Researcher: The target is a VOC domain-containing protein, possibly a single domain of it: MAAPFRKLEYLYVGTSDFERDLAYYRDVLKAELVWNLTGFGAHVAAFKVGLGPLLLIADHRPAPSCMPVYAVEDLDAAVRALKKRGWKPHGGRIEIPNGPCQPFEDPSGNRFAIFENVRPNVFR

The starting design is a 75-residue minibinder: MKNIDLEELFEKAKRKFLELFEKDPDANEEIRELIKLMKGFAGLIIALGPEKTKKKAEKKYKEAEELEKKLEERQ

This is the structural model for those sequences.
């Protein structure tokens, strides 16, 4: 079976200085700020930089780091298929605002997440 | 551009959960969706955040799981 990854929705990028980097994306890169999110001690800003995933800067991710977050059509089916191929989750399945989510790591320790987008308009 | 406050959204969903859970025994589908939203608002930080910020979000996620347990007990 081919890879279950349907769409790269987010690139989750760590920032060491949220306000500085917010201004950098907005004023230097001229990226469009789509939404700004706070809570539980975290600050996250989502930018539309070009055609592709939203680029999220987050002060509660390691800096530097980049975590790709992919949508799948059916999270349970994707996890079952991936496990048959030696894939392993990183931690447990977690609900995020758009739907259920499963973080994982590649063999080099790069962080990823897959999720099923059952609430695509949760922030609209 | 939108400004999103996850803690405010969590508490709003919780208040609506408590209102419907007490007053409308037939609203199980809507209440289940509110639990998913509560979990989701806290879970975003758990799934993506470092250990330090996870603790506060994990407390609220567990709170949502406790409310889910109450819903299951009445069905």
């Amino acid at each position: 079976m081919a890879a279950p990854f349907r769409k790269l929705e987010y690139l989750y990028v760590g920032t060491s200085d949220f306000e500085r980097d917010l201004a950098y994306y907005r004023d230097v890169l001229k990226a469009e700020l789509v939404w700004n999110l706070t809570g539980f001690g975290a600050h996250v800003a989502a930018f539309k930089v070009g055609l592709g995933p939203l680029l999220l800067i987050a002060d509660h991710r390691p800096a530097p780091s980049c975590m790709p977050v992919y949508a799948v059509e059916d999270l349970d089916a994707a996890v079952r298929a991936l496990k048959k191929r030696g894939w392993k989750p990183h931690g447990g399945r977690i609900e995020i605002p758009n739907g259920p989510c499963q973080p994982f790591e590649d063999p080099s320790g790069n962080r990823f997440a897959i999720f099923e987008n059952v609430r695509p308009n949760v922030f609209r | 551009m939108k400004n999103i406050d996850l803690e405010e959204l969590f508490e709003k969903a919780k208040r609506k959960f408590l209102e419907l859970f007490e007053k409308d025994p037939d609203a199980n589908e809507e209440i289940r969706e509110l639990i998913k939203l509560m979990k989701g608002f806290a879970g975003l930080i758990i799934a993506l955040g470092p250990e330090k910020t996870k603790k506060k979000a994990e407390k609220k996620y567990k709170e949502a799981e406790e409310l889910e347990k109450k819903l299951e007990e009445r069905q």

Where do they meet?

Modeller: The binder covers several target strands and adjoining loops. Its short first strand pairs with the target's Val34 to Thr38, its helices gather around target Phe40, and its second helix lies along target Ile94 to Pro97. All structures and binding effects here are computed, not measured.

Researcher: What do the binder edits Asp5Leu and Pro50Arg do together?

Modeller: That candidate is predicted to bind more weakly than the start. Strand position 5 only grazes target Thr38 either way. In the loop, Arg50 keeps proline's contact with target His60 and adds hydrogen bonds to the backbones of target His60 and Arg61. These gains don't explain the decline.

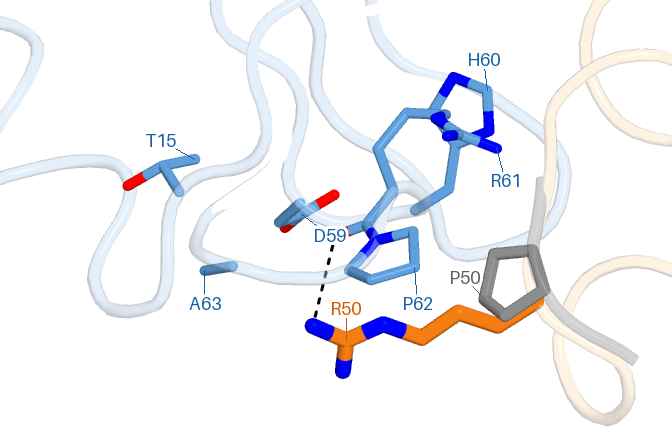
Pro50Arg near target His60 and Arg61, with the old side chain gray, the new one orange and target residues blue. Only one of the repeated predictions is pictured each time, with dashes for its possible hydrogen bonds; some don't hold up in repeat predictions, and the text doesn't count them.

Researcher: And Lys39Asp?

Modeller: It is predicted to bind more weakly than the start. Both residues meet target Glu95 from the second helix, so replacing a positive charge with a negative one plausibly introduces repulsion. Binder Ala42 also loses target Phe40.

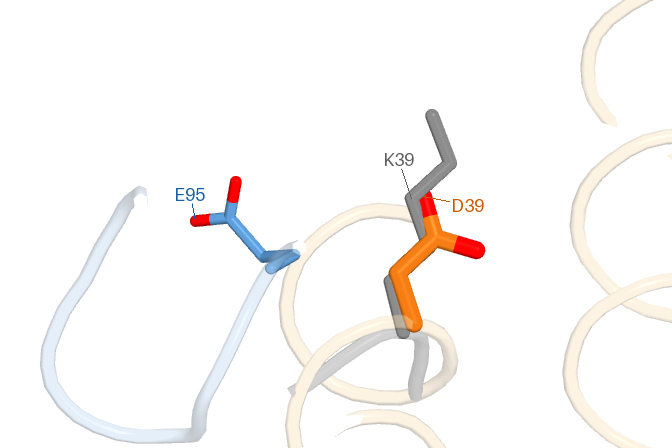
Lys39Asp beside target Glu95.

Researcher: What about Met1Ile with Leu48Gln?

Modeller: Predicted binding is about the same, so the start remains the running best. The terminal residue still touches target Leu33. At the second helix's end, glutamine, though polar, keeps leucine's contacts with target Tyr12 and Met67.

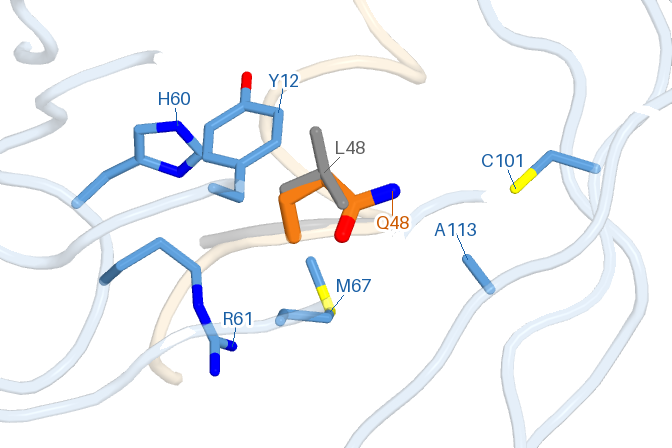
Leu48Gln near target Tyr12, Arg61 and Met67.

Researcher: How do Glu33Val and Ala42Asp fare?

Modeller: With these second-helix edits, the design is predicted to bind more weakly. Val33 gives up a faint contact with target Arg119, while Asp42 puts a charge against target Phe40, where alanine sat. Burying a carboxylate may be costly, but neither edit is isolated.

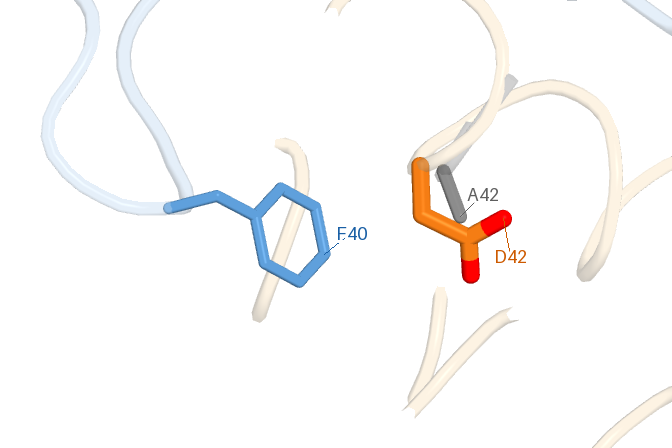
Ala42Asp beside target Phe40.

Researcher: What happens with Asn3His?

Modeller: Predicted binding hardly moves. Asparagine only brushes target Asn36, whereas histidine hydrogen-bonds to it and reaches target Thr38. The added strand contacts bring no evident benefit.

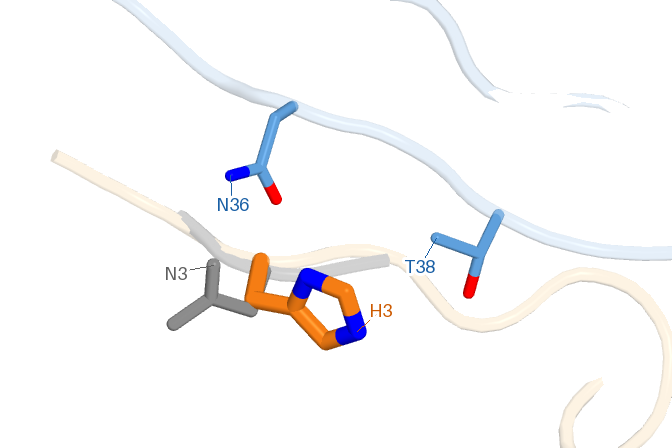
Asn3His near target Asn36 and Thr38.

Researcher: And Leu48Phe?

Modeller: This candidate is predicted to bind more tightly and becomes the running best. Phenylalanine retains the contacts with target Tyr12 and Met67 and the backbone hydrogen bond to target Arg61, and also reaches target Ile96, Cys101 and Ala113. The ring seems to fill a largely hydrophobic pocket that leucine and glutamine leave partly empty.

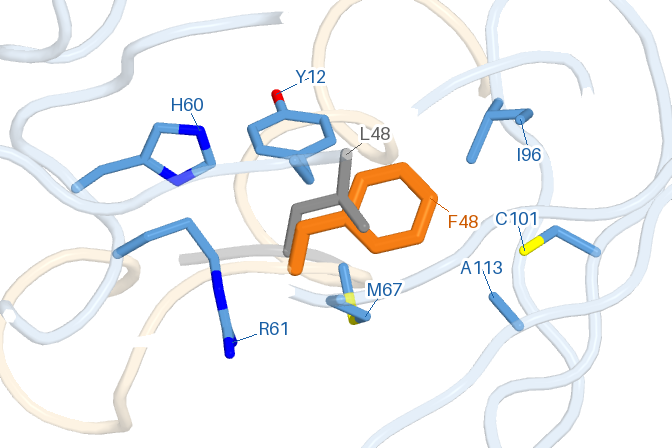
Leu48Phe among target Tyr12, Met67, Ile96, Cys101 and Ala113.

Researcher: What does Phe41Val do on that background?

Modeller: The result is predicted to bind more weakly. From the second helix, Phe41 rests against target Pro97, Val122 and Phe123. Valine only skims target Phe40 and Pro97, and is probably too short to cover this nonpolar patch.

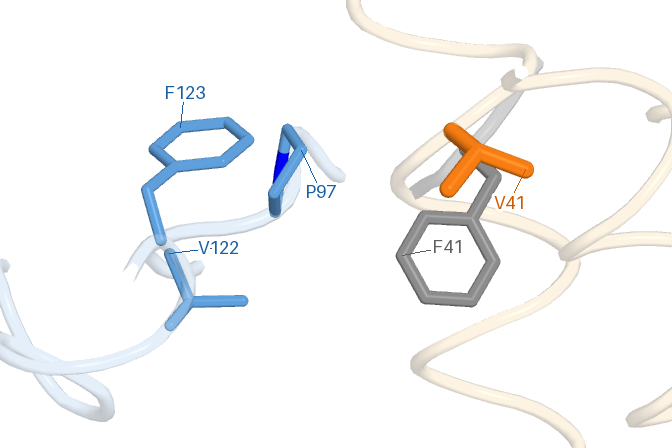
Phe41Val near target Pro97, Val122 and Phe123.

Researcher: And Phe41Tyr?

Modeller: It is predicted to bind about as tightly as the running best, so Phe41 stays. Tyrosine touches target Phe40, Pro97 and Phe123 only lightly, suggesting that aromatic bulk matters more here than the exact contacts.

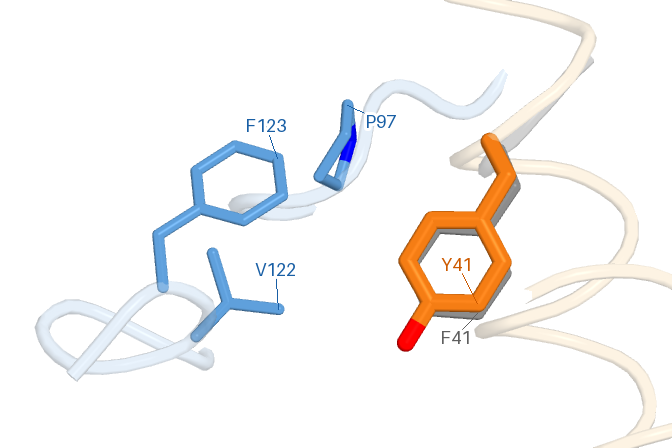
Phe41Tyr near target Pro97, Val122 and Phe123.

Researcher: What about Gly43Ser with Ile45Val?

Modeller: That candidate is predicted to bind far more weakly. In the second helix, Gly43 lies lightly against target Ile94 to Ile96, and serine adds a hydrogen bond to the target's Glu95 backbone. Val45 keeps target Phe40 and adds target Ala42. However, binder Lys39, Leu44 and Ile46 lose target Glu95, Leu37 and Ile94, respectively. Serine may displace the helix, though valine could share responsibility.

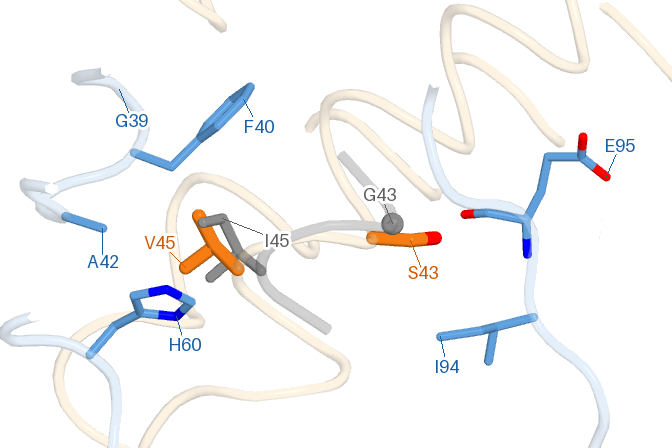
Ile45Val and Gly43Ser near target Phe40, Ala42, Ile94 and Glu95.

Researcher: How does Pro50Gly fare?

Modeller: The design is predicted to bind more tightly, and Gly50 joins Phe48 in the running best. Proline's packing against target His60 gives way to a hydrogen bond between the backbones. Glycine has the amide hydrogen that proline lacks, but Arg50 also made such a bond, so glycine's flexibility or small size may matter too. The accompanying Asp5Leu clouds that comparison.

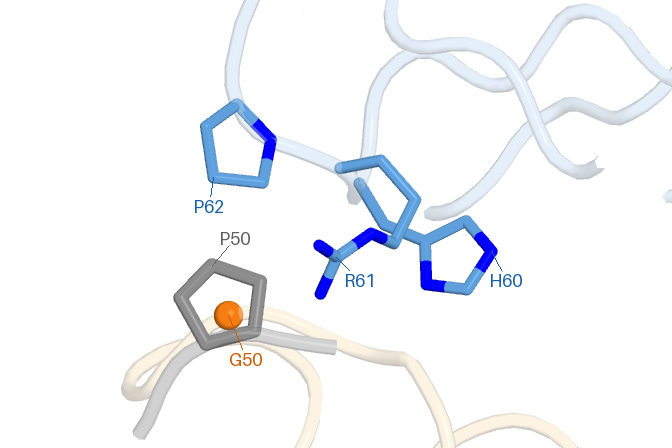
Pro50Gly near target His60, Arg61 and Pro62.

Researcher: And Gly40Leu?

Modeller: This one is predicted to bind much more weakly. Glycine, in the second helix, just grazes target Glu95, Ile96 and Pro97. Leucine presses against them and target Arg119, while binder Lys2 and Leu9 lose contacts with target Phe123, and binder Ile4 loses target Trp35. The added bulk probably wedges the binder out of position.

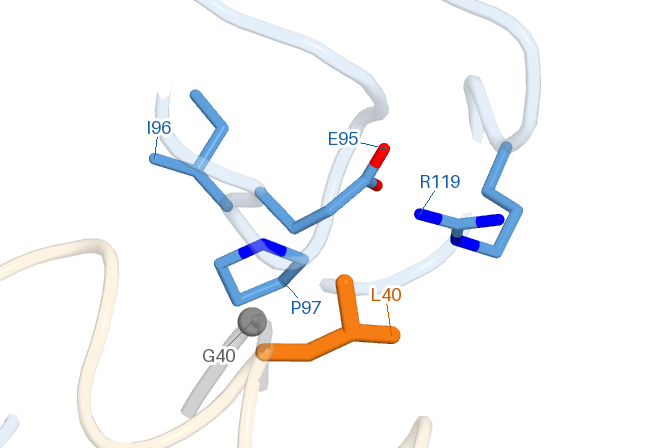
Gly40Leu near target Glu95, Ile96, Pro97 and Arg119.

Researcher: What do Asn3Pro and Gly40Ile do?

Modeller: They give a candidate predicted to bind far more weakly. Ile40 pushes against target Ile96 and Pro97. Pro3 makes fuller contact with target Asn36 to Thr38, but binder Lys2 loses its hydrogen bonds to target Val34, Asn36 and Phe123. Proline may disrupt strand pairing, although Gly40Leu suggests that crowding alone could suffice.

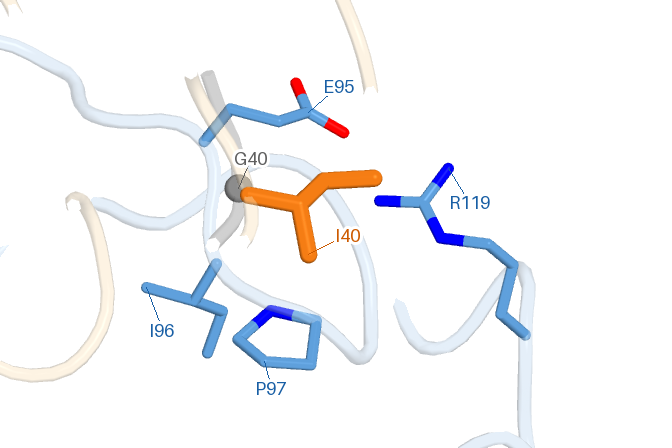
Gly40Ile near target Ile96 and Pro97.

Researcher: What about Asp5Asn?

Modeller: Predicted binding is essentially unchanged. Both residues make only glancing contact with target Thr38, so this strand position's charge appears unimportant.

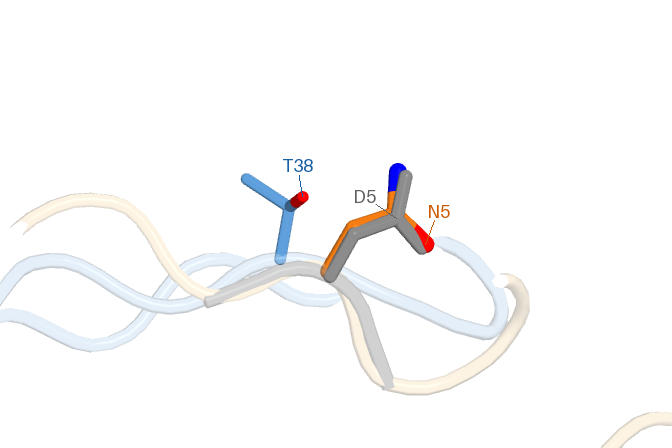
Asp5Asn beside target Thr38.

Researcher: And Lys2Val?

Modeller: Predicted binding stays level, and the edit isn't kept. Valine loses the hydrogen bond to target Phe123 but preserves backbone pairing with target Val34 and Asn36, which may be this position's main job.

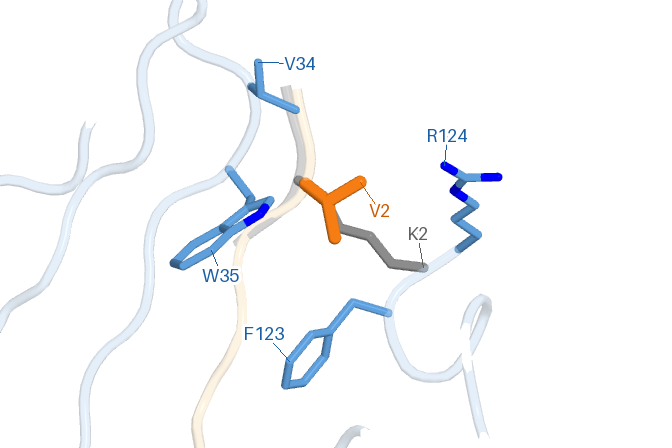
Lys2Val near target Val34, Trp35 and Phe123.

Researcher: How about Ala42Val with Leu44Ile?

Modeller: The candidate is predicted to bind more weakly. Val42 still meets target Phe40, and Ile44 adds target Ile96 to leucine's contact with Pro97, but binder Phe48 loses a contact it had gained with target Val69. Both new residues are beta-branched, which may suit the second helix poorly; their effects can't be separated.

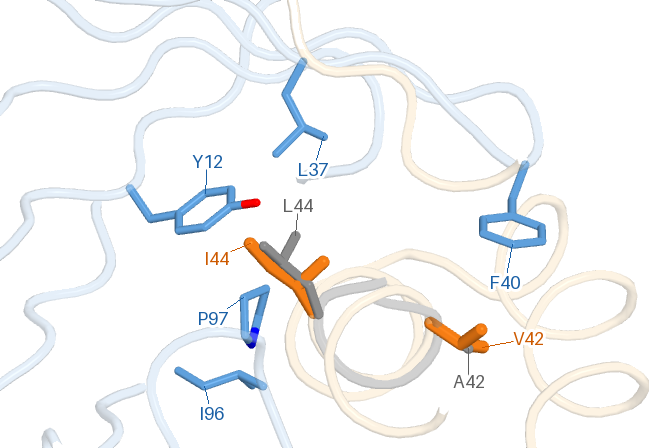
Leu44Ile and Ala42Val near target Phe40, Ile96 and Pro97.

Researcher: What happens with Met1Ser and Thr53Asn?

Modeller: This design is predicted to bind more tightly, and both edits enter the running best. Ser1 keeps target Leu33 but lets go of target Trp35. In the binder's loop, threonine simply touches target Gly41, whereas asparagine hydrogen-bonds to the backbone of target Phe40 and Gly41. Its amide plausibly secures that target loop, though neither edit can take sole credit.

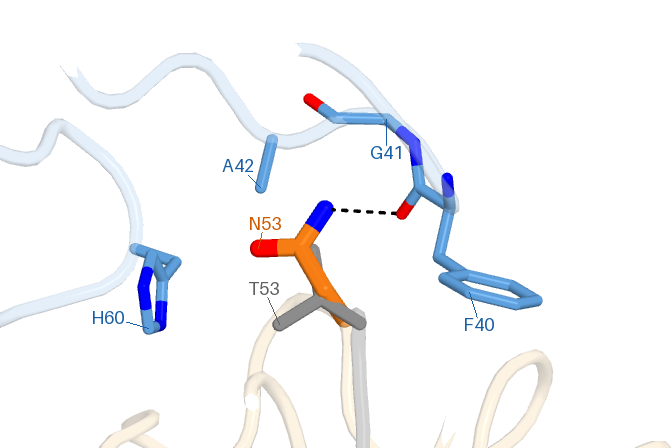
Thr53Asn near target Phe40 and Gly41.

Researcher: And Lys12Glu with Lys60Leu?

Modeller: That candidate is predicted to bind far more weakly. Position 12, in the first helix, has no lasting target contact either way. In the third helix, Leu60 meets target Phe40 as lysine does, but binder Ala42 and Ala57 lose that ring, and Lys2 loses its hydrogen bond to target Phe123. Altered charge or helix packing may contribute; the contacts don't clearly explain so large a drop.

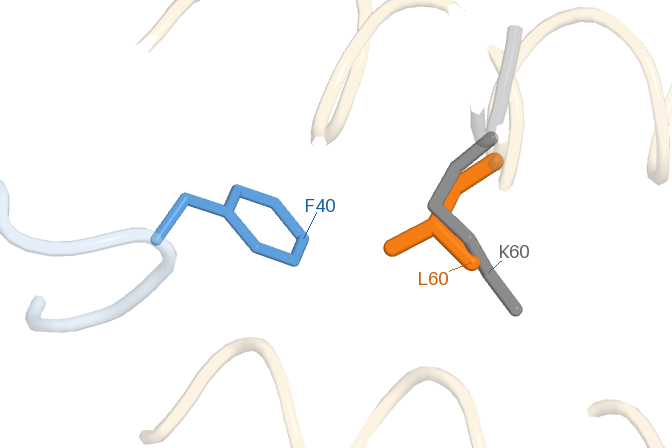
Lys60Leu beside target Phe40.

Researcher: Which design is best overall?

Modeller: The one carrying Met1Ser, Leu48Phe, Pro50Gly and Thr53Asn, which has a confidently modelled interface and is predicted to bind far more tightly than the start: SKNIDLEELFEKAKRKFLELFEKDPDANEEIRELIKLMKGFAGLIIAFGGEKNKKKAEKKYKEAEELEKKLEERQ

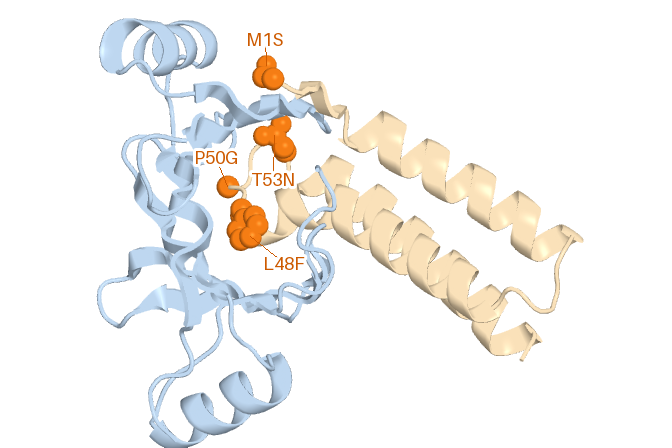
The final complex, with the target pale blue, the binder pale orange and side chains that differ from the start as orange spheres.

Researcher: What does this target want from a binder?

Modeller: The predictions favor phenylalanine at binder position 48, filling the pocket by target Tyr12 and Met67, and an aromatic ring at 41. They favor glycine at 50 and, with serine at 1, asparagine at 53. Beneath those choices, the binder's first strand pairs with the target's through its backbone, while binder Leu6, Ala42, Ile45, Ala57 and Lys60 surround target Phe40.

They also favor keeping binder Gly40, and possibly Gly43, where the helix runs close to the target, and avoiding a negative charge at 39. Less certainly, because the edits come paired, they disfavor proline at 3 and aspartate or valine at 42. Added contacts appear most useful where the target has room and the existing interface stays in place.